Nanobody substitutions against a bacterial PIN domain-containing protein

Target, a bacterial PIN domain-containing protein: MLGSDMKKIKIYLDTSVINFLYADDVPELKKVTEEFFAYVKEGQRYDVYVSDVVINEINKTNDPIKKKKLISIIESYGLTKLPNFKDVEMSALAEIYLNKGVIPRSKIEDALHIAYAVVFEIDVLLSWNFKHLANIKQEREVLIVNIEIGYNYPIRIVTPMEVDYEDSNDI

Starting nanobody (VHH): QVQLQESGGGLVQAGGSLRLSCVASGRSISGFMMVWFRQAPGKERKFVAAILAGVISYAESVKGRFTISRDNAKNTVHLQMNSLKPEDTAVYYCHSLDYRTREGYWGKGTQVTVSS

Here is the predicted structure of the unmutated complex.
């Protein structure tokens, strides 16, 4: 094919992005989240992933009705669960982030979200946790650790507000 | 497009010092990650140091001896190398990475040789 081959953008979601479909207390952010998932349903530009970390976090939900709703989002939007056969590598990378102070030890799940995204060469990690994960300081710290240890595939760590849906490759 | 030009390499005695410079042209590098790599003969290219905004990292083998710095006004990155050892002998490469576009640029390298 001599025309443009547009590779789909690989997006990894942490658990917060799925949770915000039900964030009635913050309707503006809920609406941004709904717009993202509507665009995912169109299936044109994004391949969207989760991991066992996301599944495990959802399974800690106390309300069984809410838990079932959150799990059903993964199926209904066709989100792909990343395999865990690289779990030793991902655990080692997450530990590096914790040891270097990039991620606090109290937030080990965030370190694992990053490790999954990095090991599987994800383009964008999407999260609503702007204080501790989806911010420019965190993105820079992750990138510099990654280049140091030989992970050269650059990753963006942003909130759903930063996704541009116009016919553009920019996120 | 960014073009990178390294300078400051040469032959030096063990224990000596060298200062490498990497001058960029074409675009400002102030938003880029700037990285020094080195490659000894027959070996793979290895990370030395990186700077991205206010975040800096060093390979363990050079920590405390090497200092990376950036002069945005001159569009230049430096690597100050002190207490040089024969195992620091390598071609040193400057690399710039625009992490948003994934565009990476490499310099041609500068030879550093540390005699015992």
């Amino acid at each position: 094919m001599l025309g443009s081959d547009m590779k789909k953008i690989k997006i990894y979601l942490d658990t917060s992005v799925i949770n915000f479909l039900y964030a009635d207390d913050v309707p503006e952010l809920k609406k941004v989240t709904e717009e993202f998932f509507a665009y995912v349903k169109e299936g044109q530009r994004y391949d969207v992933y989760v991991s066992d970390v996301v599944i495990n976090e959802i399974n800690k939900t106390n309300d069984p009705i809410k838990k079932k709703k959150l799990i059903s989002i993964i199926e209904s939007y066709g989100l792909t669960k990343l395999p865990n056969f690289k779990d030793v590598e991902m655990s080692a990378l997450a530990e590096i982030y914790l040891n270097k102070g990039v991620i606090p030890r109290s937030k080990i799940e965030d370190a694992l979200h990053i490790a999954y995204a990095v090991v599987f060469e994800i383009d964008v990690l999407l999260s609503w946790n702007f204080k501790h994960l989806a911010n420019i300081k965190q993105e820079r710290e992750v990138l510099i650790v990654n280049i140091e240890i030989g992970y050269n595939y650059p990753i963006r760590i942003v909130t759903p507000m930063e996704v541009d849906y116009e016919d553009s490759n920019d996120i | 497009q960014v073009q990178l030009q390294e300078s400051g390499g040469g032959l030096v005695q063990a224990g000596g010092s060298l200062r490498l410079s990497c001058v960029a042209s074409g675009r400002s590098i102030s938003g880029f990650m700037m990285v020094w790599f080195r490659q000894a003969p027959g070996k793979e290219r290895k990370f030395v140091a990186a700077i991205l905004a206010g975040v800096i990292s060093y390979a363990e083998s050079v920590k405390g001896r090497f200092t990376i710095s950036r002069d945005n006004a001159k569009n230049t990155v430096h690597l100050q190398m002190n207490s040089l050892k024969p195992e620091d002998t390598a071609v040193y490469y400057c690399h710039s990475l625009d992490y948003r576009t994934r565009e990476g640029y490499w310099g041609k390298g500068t030879q550093v040789t540390v005699s015992s």

The site centres on a target helix, where hydrophobic Leu143, Ile144 and Ile147 lie among charged Arg140, Glu141 and Glu148. Target loops add Asp123 and Pro154. Numbering is sequential along each chain rather than by an antibody scheme.

Every structure and effect described here is computed, not measured. Each variant is built on and compared with the reference, meaning the best design so far, which is initially the starting nanobody.

1. The substitutions p.Val35Ile (CDR1), p.Leu52Ile (CDR2) and p.Arg100Lys (CDR3) alter residues touching target Ile147, Arg140/Leu143 and Arg156, respectively. Together they impair predicted binding. No reliable pose emerges, and the loss cannot be assigned to any one of these conservative changes.

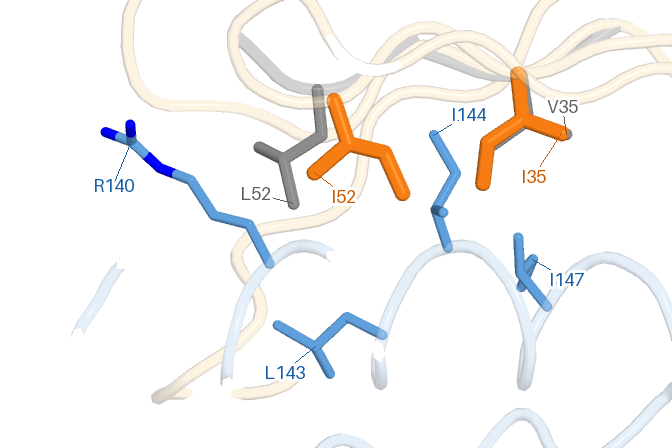
Substitutions p.Leu52Ile and p.Val35Ile are overlaid on the reference pose, with old side chains gray, new ones orange, and target Arg140, Leu143, Ile144 and Ile147 blue. These views use one predicted model apiece and draw its polar contacts as dashes; the text follows the consensus of the predictions, so the two can differ.

2. Alone, p.Leu52Ile reshapes the side chain resting on target Arg140 and Leu143. According to the prediction, the nanobody becomes worse at holding the target. Its placement is uncertain, but branching next to the backbone may fit poorly against this part of the helix.

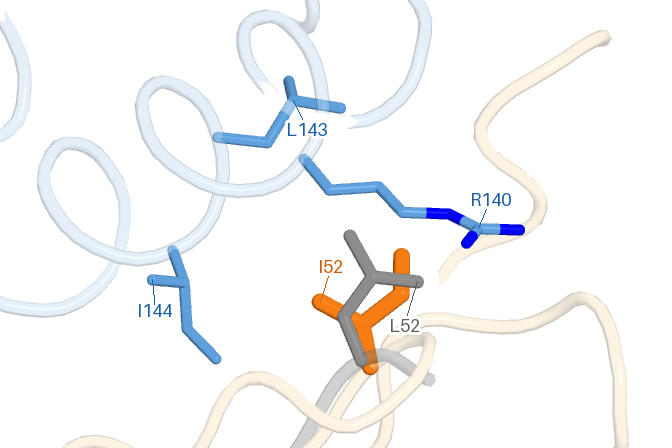
Substitution p.Leu52Ile is overlaid on the reference pose beside target Arg140, Leu143 and Ile144.

3. In CDR3, p.Tyr99Ile replaces a ring lying against target Leu143 and Arg156. After this substitution, predicted affinity is lower. The complex is poorly defined, though isoleucine plausibly lacks the reach and flat surface to span both residues.

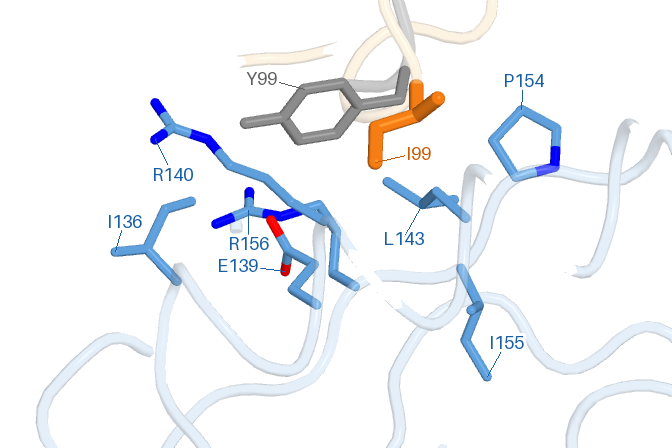
Substitution p.Tyr99Ile is overlaid on the reference pose near target Leu143, Pro154 and Arg156.

4. In CDR1, p.Gly31Asp adds an acidic side chain at a position with no stable target contact. The computed change in binding is a decrease. No dependable pose results, and the contacts do not explain the loss.

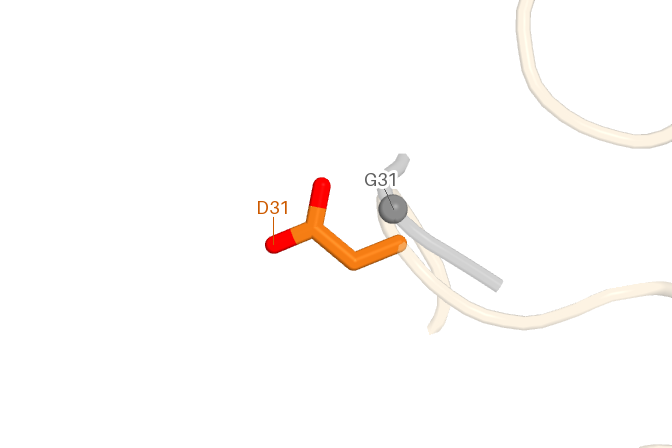
Substitution p.Gly31Asp is shown with no target residue close enough to draw.

5. This variant combines p.Val35Ile, p.Ser57Asn and p.Tyr99Arg. Binder Val35 touches target Ile147, binder Ser57 in CDR2 hydrogen-bonds to target Glu148, and binder Tyr99 meets target Leu143 and Arg156. The set is predicted to be detrimental to binding. Its geometry is unresolved, and repulsion between the new arginine and target Arg156 is only one possible cause.

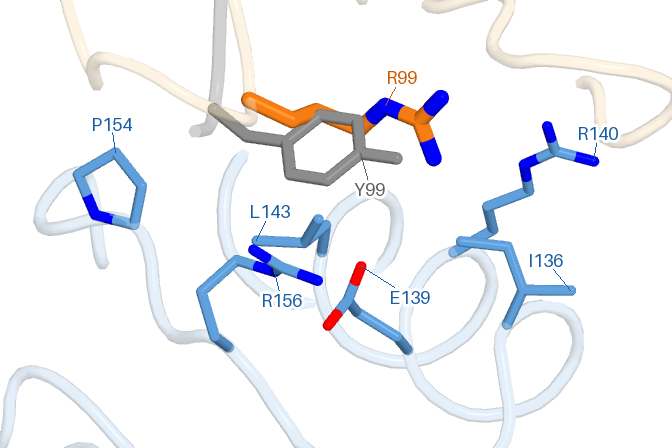
Substitution p.Tyr99Arg is overlaid on the reference pose near target Arg140, Leu143 and Arg156.

6. Here p.Val35Ile, p.Leu52Phe and p.Leu97Arg (CDR3) change residues contacting target Ile147, Arg140/Leu143 and Pro154, respectively. Computationally, the variant binds less favorably than the reference. It cannot be placed with confidence. Crowding or a new charge in a nonpolar contact could be responsible, but the effects are not separable.

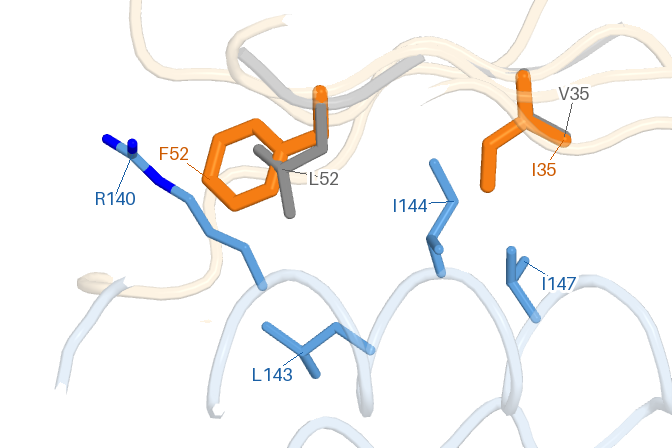
Substitutions p.Leu52Phe and p.Val35Ile are overlaid on the reference pose beside target Arg140, Leu143, Ile144 and Ile147.

7. The substitution p.Met33Leu changes a CDR1 residue lying on target Leu143 and Ile147, while p.Tyr99Arg and p.Arg100Glu change two that touch target Arg156. The combination impairs modelled binding. No trustworthy pose is available to show whether altered packing or rearranged charge matters more, and the starting nanobody remains the reference.

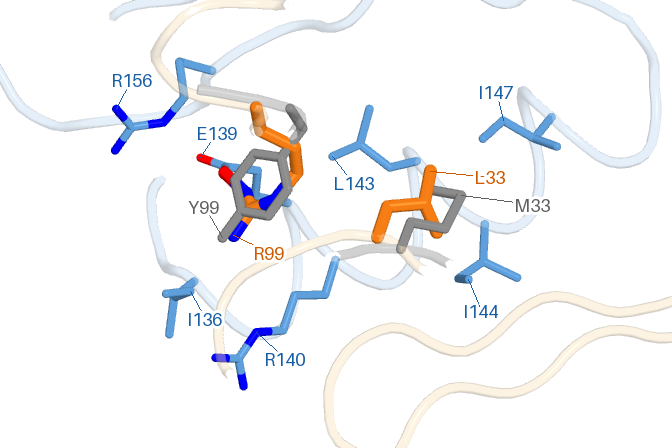
Substitutions p.Tyr99Arg and p.Met33Leu are shown with target Leu143, Ile147 and Arg156.

8. Within CDR2, p.Ala53Gly, p.Gly54Asp and p.Ser57Gly come together. Binder Ala53 rests on target Arg140, binder Gly54 has no stable contact, and binder Ser57 hydrogen-bonds to target Glu148. According to the prediction, this variant is far better at holding the target, and it becomes the reference. The new Gly53 and Asp54 only graze target Arg140, and Gly57 gives up the hydrogen bond and brushes target Ile144. Binder Val55 gains contact with target Arg140, while binder Val35 leaves target Ile147. The glycines may let the loop settle with an acid near the arginine, although this variant isolates none of the three.

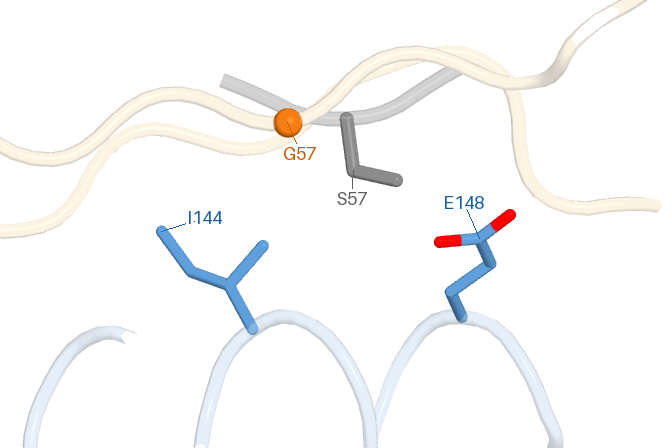
Substitution p.Ser57Gly is shown with target Ile144 and Glu148.

9. On the new reference, p.Gly31Asp again replaces a glycine without a stable target contact. Afterward, expected affinity is lower. The aspartate finds no steady partner either, and binder Tyr99 loses contact with target Arg156. A loss in both backgrounds suggests an indirect effect, perhaps on the shape of CDR1.

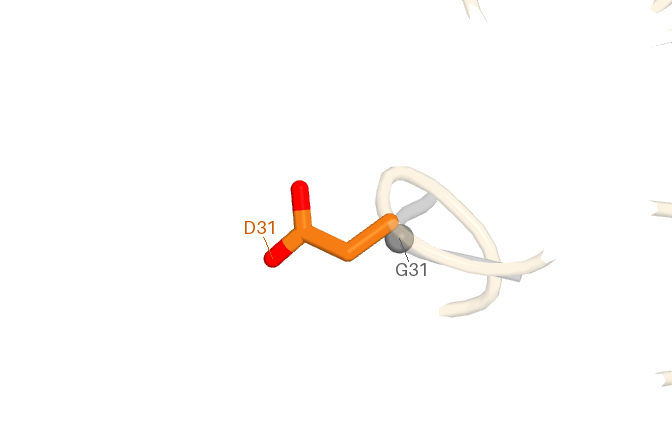
Substitution p.Gly31Asp is shown without target residues, as none lies near enough.

10. The substitution p.Tyr99Ile removes a tyrosine that now hydrogen-bonds to target Glu139 and lies against target Leu143, Pro154 and Arg156. The predicted effect is a decrease in binding. The nanobody adopts a different pose, with its Ile99 just reaching target Val118 and Val119. The tyrosine therefore seems to help fix the binding orientation.

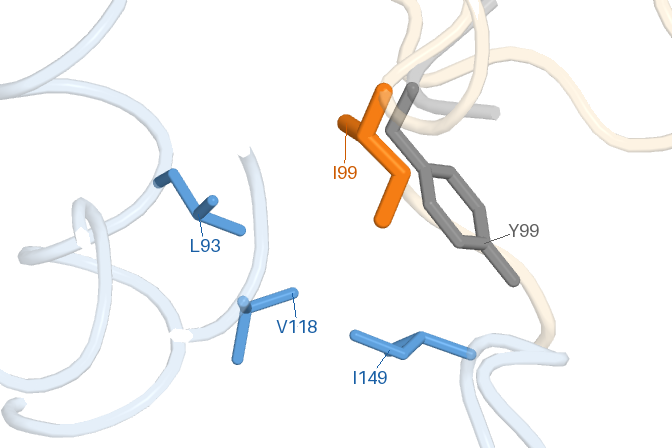
Substitution p.Tyr99Ile is shown with the old binder overlaid on the new pose, near target Leu93, Val118 and Ile149.

11. In CDR2, p.Asp54Asn neutralizes the residue that lightly touches target Arg140. This is predicted to be highly detrimental to binding, and no reliable pose remains. Because the two side chains are similar in size, the negative charge probably matters, perhaps by attracting target Arg140 without close packing.

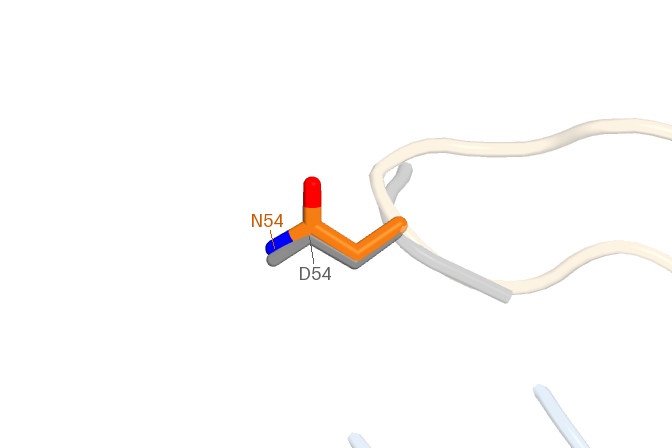
Substitution p.Asp54Asn is overlaid on the reference pose, with no target residue close enough to draw.

12. With p.Leu52Tyr, an aromatic residue replaces the leucine contacting target Arg140, Leu143 and Ile144. Computationally, this variant binds far more favorably than the reference and takes its place. The tyrosine keeps the same partners, and binder Val35 and Leu97 gain contact with target Ile147. Binder Tyr99 leaves target Arg156, and binder Arg102 loses its hydrogen bond to the backbone of target Pro154. The broad phenol ring may cover the helix better than leucine or isoleucine.

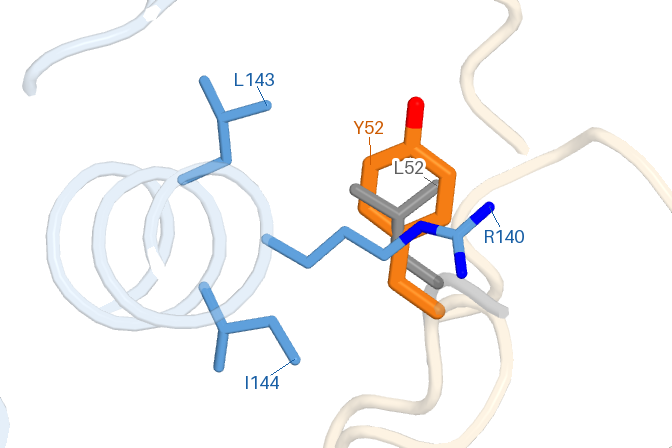
Substitution p.Leu52Tyr is shown with target Arg140, Leu143 and Ile144.

13. In CDR2, p.Val55Ile adds a carbon to the side chain sitting against target Arg140, Glu141 and Ile144. After the change, modelled affinity is lower. Isoleucine touches the same residues, so the contacts give no explanation, though the space may simply suit valine better.

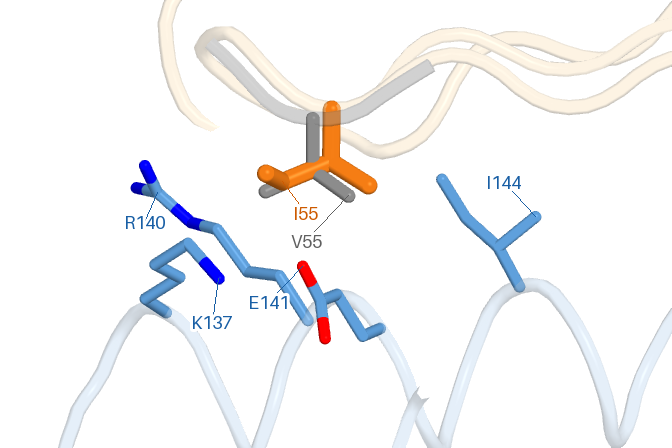
Substitution p.Val55Ile is shown with target Lys137, Arg140, Glu141 and Ile144.

14. This variant carries p.Met33Ile, p.Gly57Arg and p.Tyr58Gln. The methionine spans target Leu143, Ile144 and Ile147, while the CDR2 glycine and tyrosine skim target Ile144 and Glu148, respectively. The computed change in binding is a large decrease. The new Arg57 forms a salt bridge with target Glu141, hydrogen-bonds to the backbone of target Lys100, and lies against that lysine and target Ile144 and Val145. Binder Asp54 gains a salt bridge with target Arg140. However, binder Ile33 retains only target Ile147, binder Val35 and framework Phe47 lose that same residue, and binder Gln58 has no stable contact. The added polar contacts apparently cannot offset the lost hydrophobic packing, though no single substitution can be blamed.

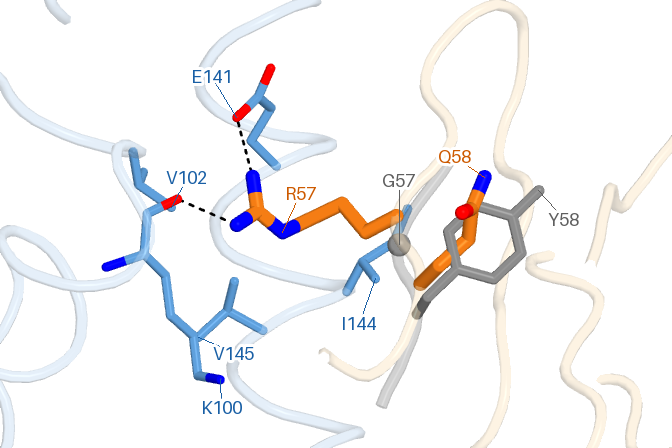
Substitutions p.Gly57Arg and p.Tyr58Gln are shown with target Lys100, Glu141, Ile144 and Val145.

15. Here p.Tyr52Phe removes the hydroxyl from the ring on target Arg140, Leu143 and Ile144, and p.Tyr99Gly deletes the side chain on target Leu143 and Pro154. Alongside them, p.Arg102Ser replaces a CDR3 residue that forms a salt bridge with target Asp123 and touches target Tyr153 and Pro154. The set is predicted to be strongly detrimental to binding and gives no convincing pose. Losing two large CDR3 side chains could explain this, so the hydroxyl's own value stays unknown.

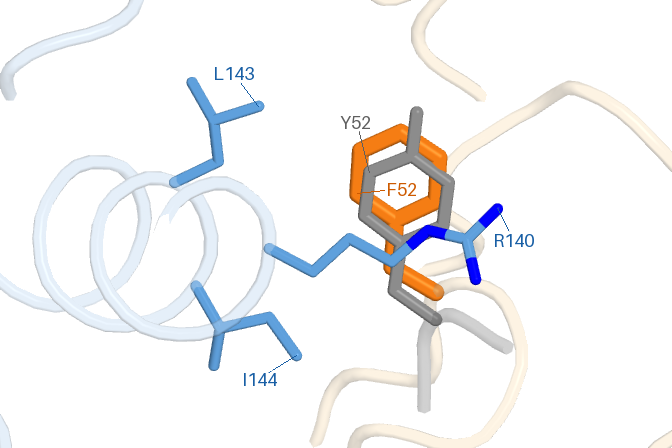
Substitution p.Tyr52Phe is shown with target Arg140, Leu143 and Ile144.

16. On its own, p.Tyr99Arg replaces the ring against target Leu143 and Pro154 with a flexible, positively charged chain. Computationally, the variant binds far less favorably than the reference. Its placement is uncertain, but since isoleucine also fares worse here, this patch likely prefers an aromatic ring.

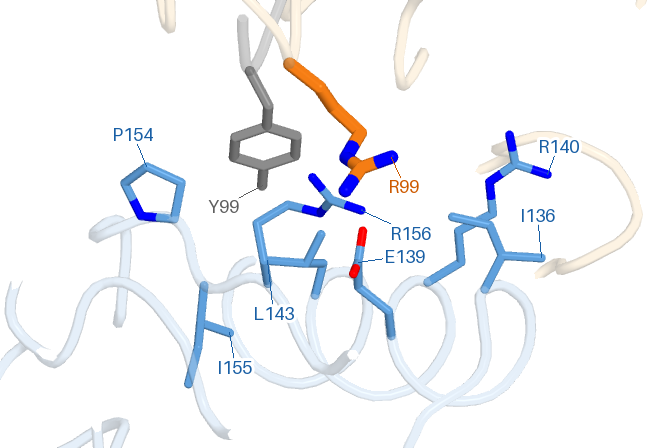
Substitution p.Tyr99Arg is overlaid on the reference pose near target Leu143, Pro154 and Arg156.

The best design overall carries p.Leu52Tyr, p.Ala53Gly, p.Gly54Asp and p.Ser57Gly, all in CDR2. Its interface is modelled with confidence, and it is predicted to bind far better than the starting nanobody.

Final sequence: QVQLQESGGGLVQAGGSLRLSCVASGRSISGFMMVWFRQAPGKERKFVAAIYGDVIGYAESVKGRFTISRDNAKNTVHLQMNSLKPEDTAVYYCHSLDYRTREGYWGKGTQVTVSS

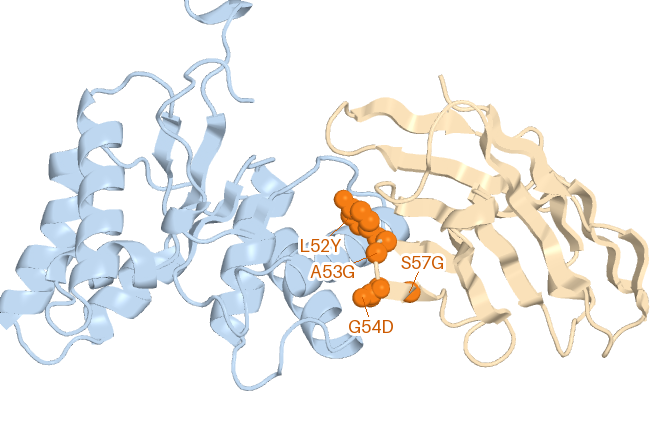
The final complex is shown with the target pale blue, the binder pale orange, and side chains that differ from the start as orange spheres.

The predictions favor a binder that covers target Leu143, Ile144 and Ile147 with closely fitting, largely nonpolar side chains, here binder Met33, Val35, Phe47, Ala50, Tyr52, Val55 and Leu97. Near target Arg140, they favor tyrosine at binder position 52, a negative charge at 54 and valine at 55. Glycines at 53 and 57 fit this arrangement, though neither is tested alone. In CDR3, they favor keeping Tyr99 against target Leu143 and Pro154, and probably Arg102 paired with target Asp123. They argue against isoleucine at binder position 52 or 55, aspartate at 31, neutralizing 54, replacing the ring at 99, and trading hydrophobic coverage of the helix for extra polar contacts.